Interviewer: The target is a Gcp-like domain-containing protein from Candidatus Woykebacteria: MKLLIDTREAKVAKITVFKDRKTIAEVVGTSPLITIEKALNKLKLKLTDLDEIDYEKGPGSFTGLKVGAAISNTLNWLLKGKNKFEEPTYE

The starting nanobody, numbered sequentially like the target, is: QVQLQESGGGLVMTGGSLRLSCAVSGRTDSILAMAWFRQAPGKEREFVSGMFGIDGSTYSADSVKDRFTISRDKTKNTVYLQMNSLKPEDTAVYYCAALPPRIRIRLGSASEYDYWGQGTQVTVSS

Predicted complex (target, then binder):
Amino acid sequence: MKLLIDTREAKVAKITVFKDRKTIAEVVGTSPLITIEKALNKLKLKLTDLDEIDYEKGPGSFTGLKVGAAISNTLNWLLKGKNKFEEPTYE
Amino acid sequence: QVQLQESGGGLVMTGGSLRLSCAVSGRTDSILAMAWFRQAPGKEREFVSGMFGIDGSTYSADSVKDRFTISRDKTKNTVYLQMNSLKPEDTAVYYCAALPPRIRIRLGSASEYDYWGQGTQVTVSS
Repeated sequence: MKLLIDTREAKVAKITVFKDRKTIAEVVGTSPLITIEKALNKLKLKLTDLDEIDYEKGPGSFTGLKVGAAISNTLNWLLKGKNKFEEPTYE
Repeated sequence: QVQLQESGGGLVMTGGSLRLSCAVSGRTDSILAMAWFRQAPGKEREFVSGMFGIDGSTYSADSVKDRFTISRDKTKNTVYLQMNSLKPEDTAVYYCAALPPRIRIRLGSASEYDYWGQGTQVTVSS
């Protein structure tokens, strides 16, 4: 299971969940954390059920990309204990 | 900004139970994890139990996982630590802590939690 965080557009959070490279949920909201929670609840999933958490790196709004990066990096750190840190691409 | 305030500490006999509360206020929609830590006199602060903010999943240190349970009441913005079968070794100041999203995670750092409460004393007598 893969979760993709898209905050490239300011004040918009699009959360996509994939199973076997197929989209199984897509949820849009304004708060990234609330929108992620809604996507997981819709699928009856926990964070520990995810194999991969990633974010859209750009192009997009500077603030939006930083939010996506921060959430993705912190969740990966929490789930795996040690995670790679990636810088987002800015416009 | 996030503010945390613990309560519910006190004196309890060995084998007894106690429930700690952590009232959370401020920007609560920006918290990825909540955790309880404890610090006994002369020792380093240690992890007790934690909860992911997004899905409510929990895990606890091996030394307490059969006795302590972390839980949450979202309507009251409060996190709890239910402590059962208490032992003198559980005597410590208990802290709640919160982890916000971070762009940079410092590998090997022991204190990645940005927000801490003032602590509440738990004393377990024999």

Designer: All structures and binding outcomes here are computed, not measured.

Interviewer: Should I54W with I105V be avoided?

Designer: Yes, predicted binding drops. Neither this mutant nor the starting design can be placed reliably on the target, so contacts offer no explanation. The start remains the incumbent, our best design so far.

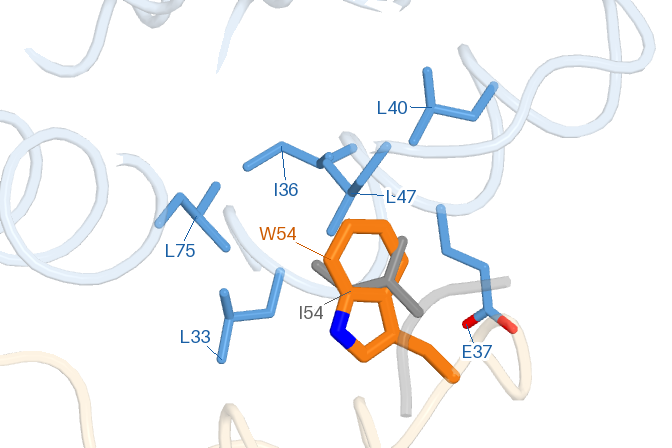
I54W near target Ile36, Leu40 and Leu75, with the old side chain gray, the new one orange and the target blue. In every panel, a dashed line is a polar contact in that particular model; only those that persist from model to model count as bonds in the text.

Interviewer: What's the verdict on A33V with F52L?

Designer: Very favourable: predicted binding improves greatly, making this the incumbent. A definite binding mode emerges, with Val33 in CDR1 against target Phe85 and Leu52 in CDR2 against target Leu47. The smaller leucine may fit where phenylalanine cannot, though the mutations aren't tested separately.

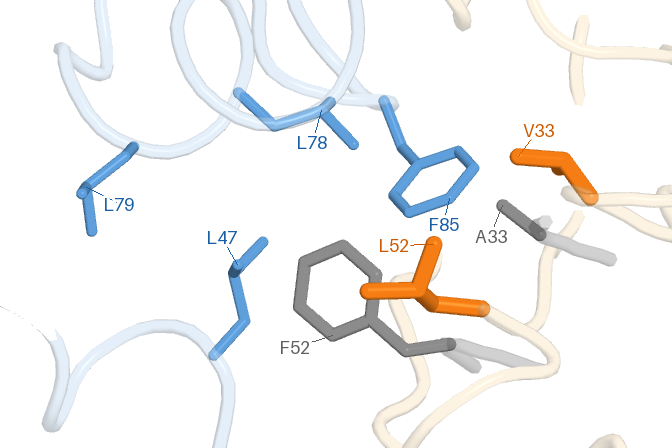
F52L and A33V near target Leu47, Leu78 and Phe85.

Interviewer: Might you tell me whether I54S with L107P makes a weaker binder?

Designer: Yes, far weaker in the prediction. In the incumbent, Ile54 meets target Ile36, Leu40 and Leu75, while binder Leu107 meets target Leu78 and Phe85. The mutant has no reliable placement, plausibly because both hydrophobic anchors are disrupted.

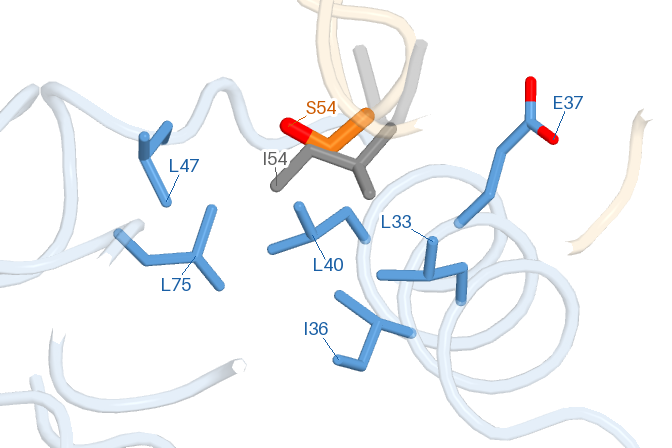
I54S near target Ile36, Leu40 and Leu75.

Interviewer: What happens when the binder carries just I54T?

Designer: Binding is predicted to deteriorate sharply, and the pose becomes uncertain. Threonine is branched like isoleucine, but it is shorter, and its hydroxyl probably suits that greasy patch poorly.

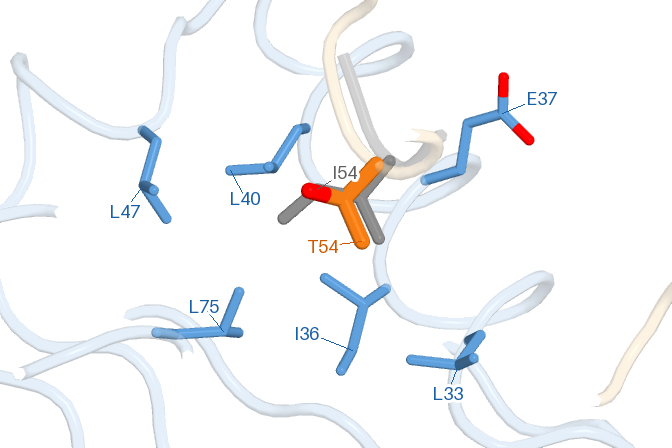
I54T beside target Ile36, Leu40 and Leu75.

Interviewer: Should we avoid L32Y with R106G?

Designer: Yes, modelled binding drops steeply, with no dependable pose. Binder Leu32 normally rests on target Leu33, Thr74 and Leu75, whereas binder Arg106 only grazes target Pro88. Tyrosine might crowd the interface, or glycine might loosen CDR3.

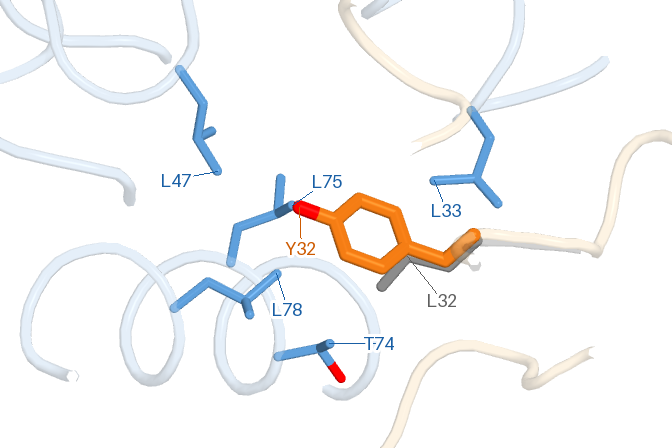
L32Y near target Leu33, Thr74 and Leu75.

Interviewer: And the verdict on I54V?

Designer: Unfavourable, with weaker predicted binding. Valine keeps target Ile36 and Leu40 but no longer reaches Leu75. Binder Leu32 also loses target Leu75, and binder Leu52 loses target Leu47. Hydrophobicity apparently preserves the pose, while isoleucine's extra carbon completes the fit.

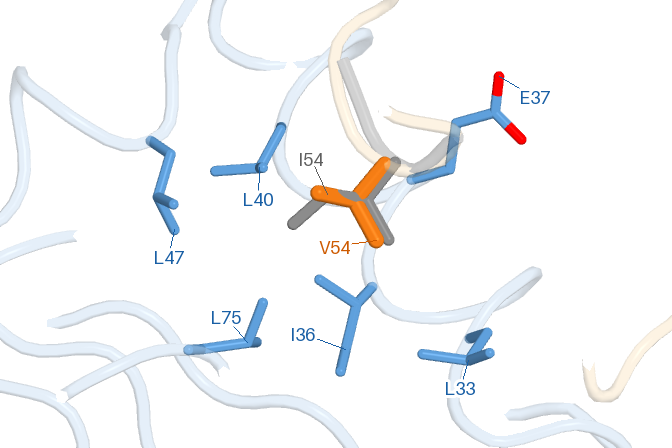
I54V near target Ile36, Leu40 and Leu75.

Interviewer: I wonder whether L32F weakens the binder.

Designer: Yes, it is predicted to. The ring keeps leucine's partners and adds target Leu78, and the backbone of binder Asp29 gains a hydrogen bond to target Ser31. However, binder Pro101 leaves target Ala70, so the added bulk may disturb neighbouring packing.

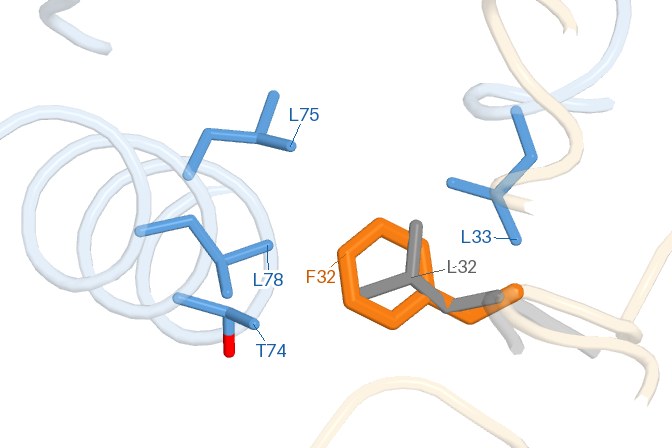
L32F near target Leu33, Thr74, Leu75 and Leu78.

Interviewer: What happens with G53D, I54V and L107Y together?

Designer: Computed binding deteriorates. Binder position 53 still only brushes target Glu37, now with a like charge. Binder Val54 trades target Leu75 for Leu33, and binder Tyr107 lies on target Trp77 instead of Leu78 and Phe85. Any of these could contribute.

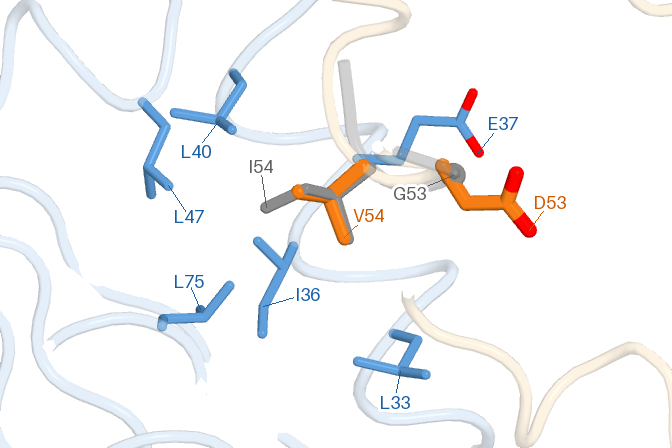
I54V and G53D near target Leu33, Ile36, Glu37 and Leu40.

Interviewer: Should E112S be avoided?

Designer: No, it boosts predicted binding and becomes the incumbent. Neither side chain at this CDR3 position has a lasting target contact, but binder Ile105 gains packing against target Leu78. The benefit may be indirect, through the loop's shape.

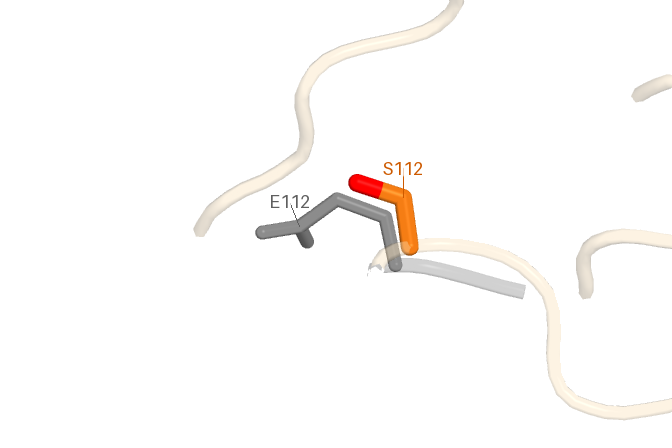
E112S, with no target residue close enough to draw.

Interviewer: What's the verdict on I105S?

Designer: Neutral. Predicted binding is about unchanged, so the incumbent stays. Isoleucine's packing against target Thr74 and Leu78 gives way to a backbone hydrogen bond to target Trp77, which may roughly compensate.

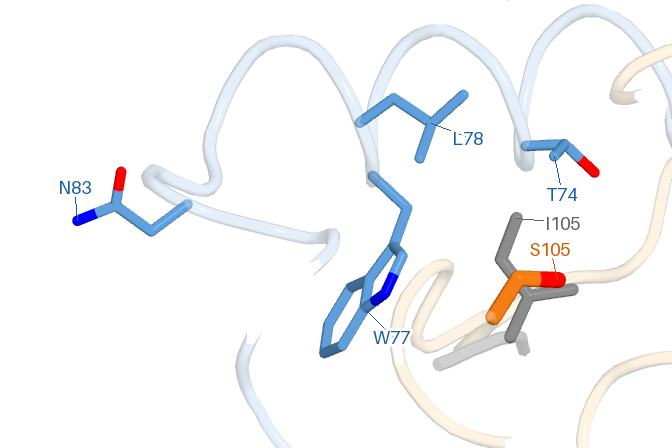
I105S near target Thr74, Trp77 and Leu78.

Interviewer: Could you tell me whether L32F weakens the binder now that it carries Ser112?

Designer: Yes, greatly, according to the prediction. Phenylalanine again adds target Leu78, and binder Asp29 again bonds to target Ser31. Those gains don't explain the decline, but they show that more contacts needn't mean a better fit.

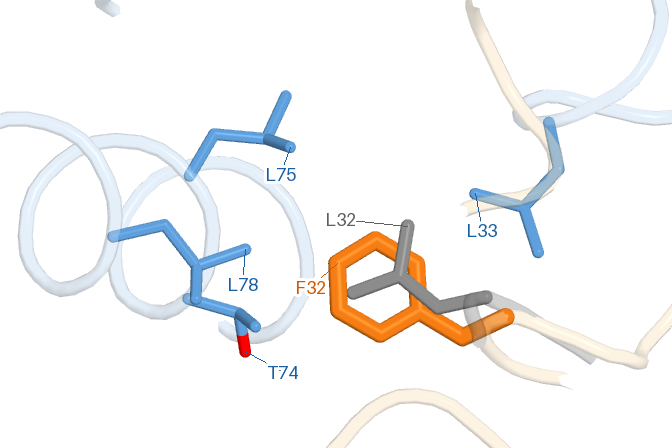
L32F beside target Leu33, Thr74, Leu75 and Leu78.

Interviewer: What happens to binding with I31Y?

Designer: It is expected to deteriorate. Either residue at this CDR1 position only skims target Leu33, and binder Asp29 gains a hydrogen bond to target Ser31. The contacts give no clear reason for the loss.

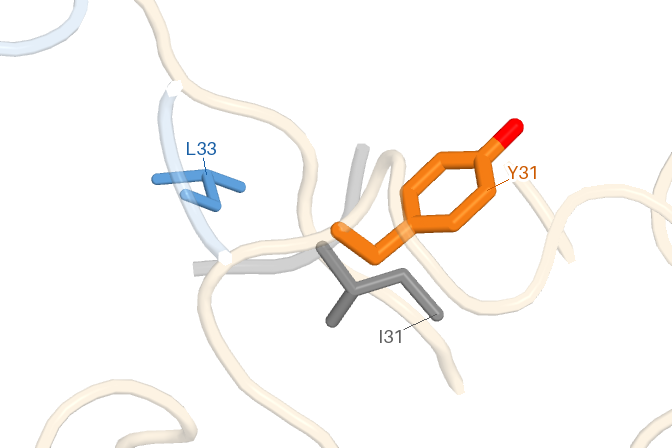
I31Y near target Leu33.

Interviewer: Is I103P one to avoid?

Designer: No, predicted binding rises, and this mutant becomes the incumbent. Isoleucine grazes target Asn73 and Thr74, proline only Thr74. Binder Pro101 takes over from binder Leu32 against target Thr74, and binder Ile54 gains target Leu47. Proline's restricted backbone may hold CDR3 in a useful shape.

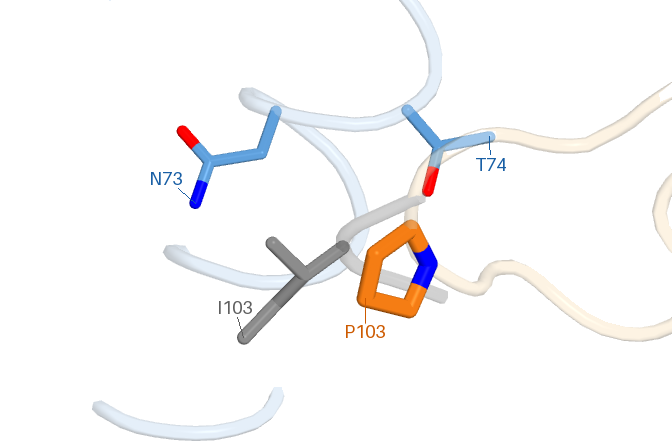
I103P near target Asn73 and Thr74.

Interviewer: Your verdict on R102N?

Designer: Very unfavourable, with much weaker modelled binding. The backbone hydrogen bond to target Thr74 survives, and binder Leu32 picks up target Leu33. But binder Ile54, Pro101 and Arg104 lose target Leu47, Thr74 and Trp77, respectively. The arginine side chain may support the surrounding loop arrangement.

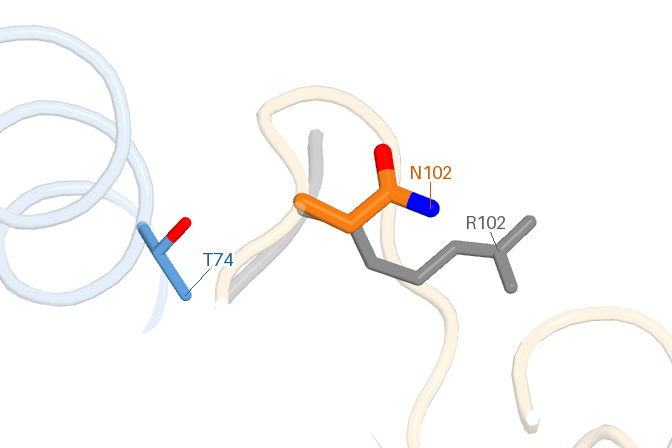
R102N near target Thr74.

Interviewer: I wonder whether combining I31K, L52Y and D55R gives a weaker binder.

Designer: Yes, a far weaker one is predicted, with no settled pose. In the incumbent, Leu52 contacts target Leu47, while binder Asp55 lies against target Lys46 and hydrogen-bonds to both. Arginine could repel that lysine, and tyrosine could be too large. Binder Ile31 has little contact to lose, though its mutation may matter too.

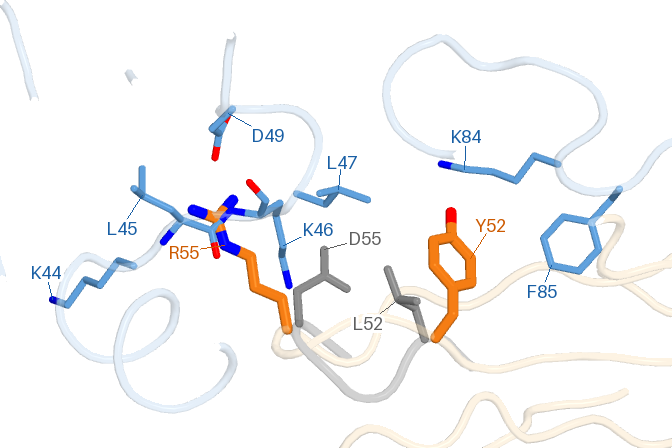
L52Y and D55R, laid onto the earlier design's pose, near target Lys46 and Leu47.

Interviewer: What happens when it carries V33A, G53L and P100V?

Designer: Predicted binding improves, giving a new incumbent. Binder positions 33 and 100 have no persistent target contact before or after, and 53 still just brushes target Glu37. Elsewhere, binder Asp29 bonds to target Ser31, and binder Leu32 and Tyr59 gain target Leu33 and Glu86, respectively, although binder Ile54 loses target Leu47. The effect looks indirect, and no single mutation can take the credit. Restoring alanine does show that this design holds its pose without Val33.

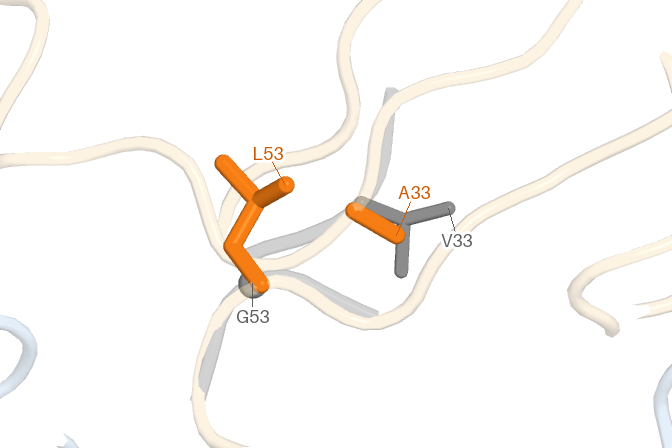
G53L and V33A, with no target residue close enough to draw.

Interviewer: Should the combination of L32F, L107R and G108E be avoided?

Designer: Yes, computed binding drops. Binder positions 107 and 108 both lose their backbone hydrogen bonds with target Lys84, and arginine keeps only target Leu78, giving up Phe85. Binder Phe32 exchanges target Leu33 for Thr74 and Leu78, while binder Phe47, Leu52 and Ile54 all lose packing. The charged residues may unseat this stretch of CDR3, but L32F is already unfavourable alone.

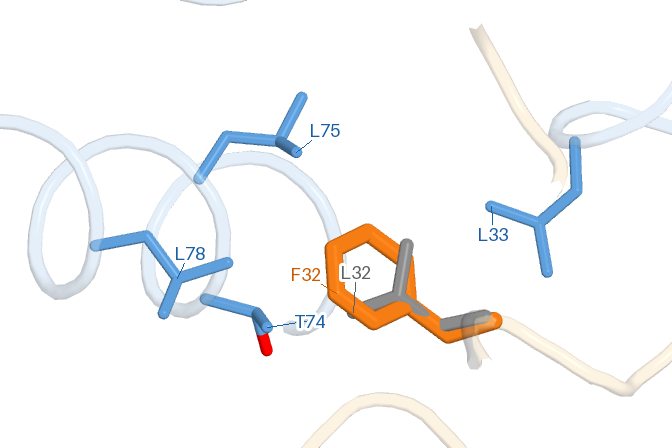
L32F with target Leu33, Thr74, Leu75 and Leu78.

Interviewer: What's the verdict on L52W?

Designer: Strongly unfavourable, with far weaker predicted binding. Tryptophan reaches target Leu78 and Phe85 instead of Leu47. Binder Ile54 shifts from target Ile36 and Leu40 to Leu33 and Leu47, binder Pro101 loses target Thr74, and binder Ile105 gains target Trp77. The large ring seems to push CDR2 out of position.

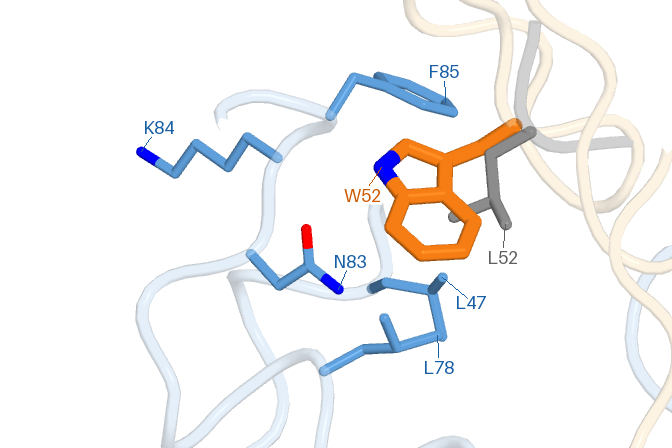
L52W near target Leu47, Leu78 and Phe85.

Interviewer: Might L53I with P103K make a weaker binder?

Designer: Yes, weaker in the model. Binder position 53 still skims target Glu37, and lysine only grazes target Thr74 and Trp77. Binder Leu32 and Tyr59 lose target Leu33 and Glu86, respectively. Losing proline's rigidity or branching closer to the backbone at 53 could be responsible.

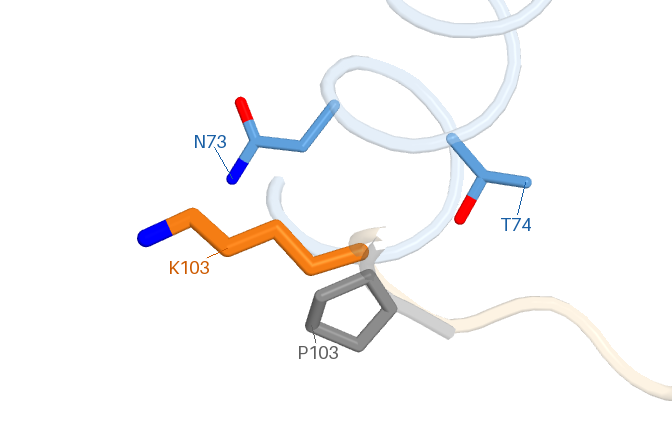
P103K near target Asn73 and Thr74.

Interviewer: Which design comes out best overall?

Designer: The incumbent carrying F52L, G53L, P100V, I103P and E112S, which has a confidently modelled interface and is predicted to bind far better than the start: QVQLQESGGGLVMTGGSLRLSCAVSGRTDSILAMAWFRQAPGKEREFVSGMLLIDGSTYSADSVKDRFTISRDKTKNTVYLQMNSLKPEDTAVYYCAALVPRPRIRLGSASSYDYWGQGTQVTVSS

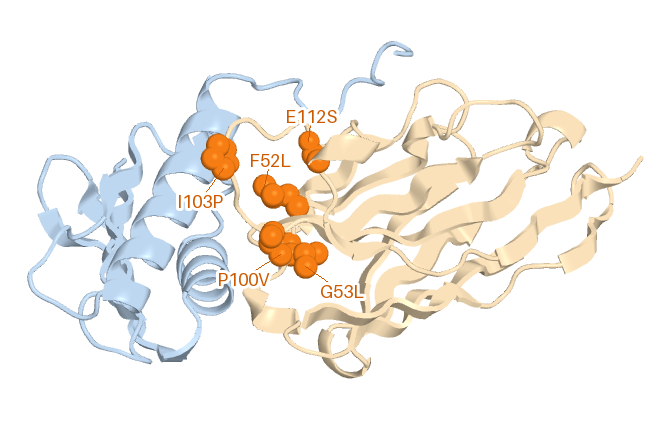
The final complex, with the target pale blue, the binder pale orange and side chains that differ from the start as orange spheres.

Interviewer: So what does this target want from a binder?

Designer: The predictions favour medium-sized aliphatic side chains against its hydrophobic helices. Binder Leu32 fits target Leu33 and Leu75, and binder Leu52 fits target Leu47. Binder Ile54 spans target Ile36, Leu40 and Leu75, while binder Leu107 covers target Leu78 and the loop residue Phe85.

Around that core, the favoured design keeps hydrogen bonds from binder Asp55 to target Lys46 and Leu47, from the backbone of binder Arg102 to target Thr74, and from the backbones of binder Leu107 and Gly108 to target Lys84. Framework Arg72 and Lys74 form salt bridges with target Glu37, though no mutant tests them. Binder Pro103 and Ser112 seem to help indirectly, and position 105 tolerates serine.

On the binder, the predictions argue against aromatic rings at 31, 32 and 52, shorter or polar side chains at 54, and asparagine at 102. Arginine at 55 or 107 and glutamate at 108 also look risky, although they appear only alongside other mutations.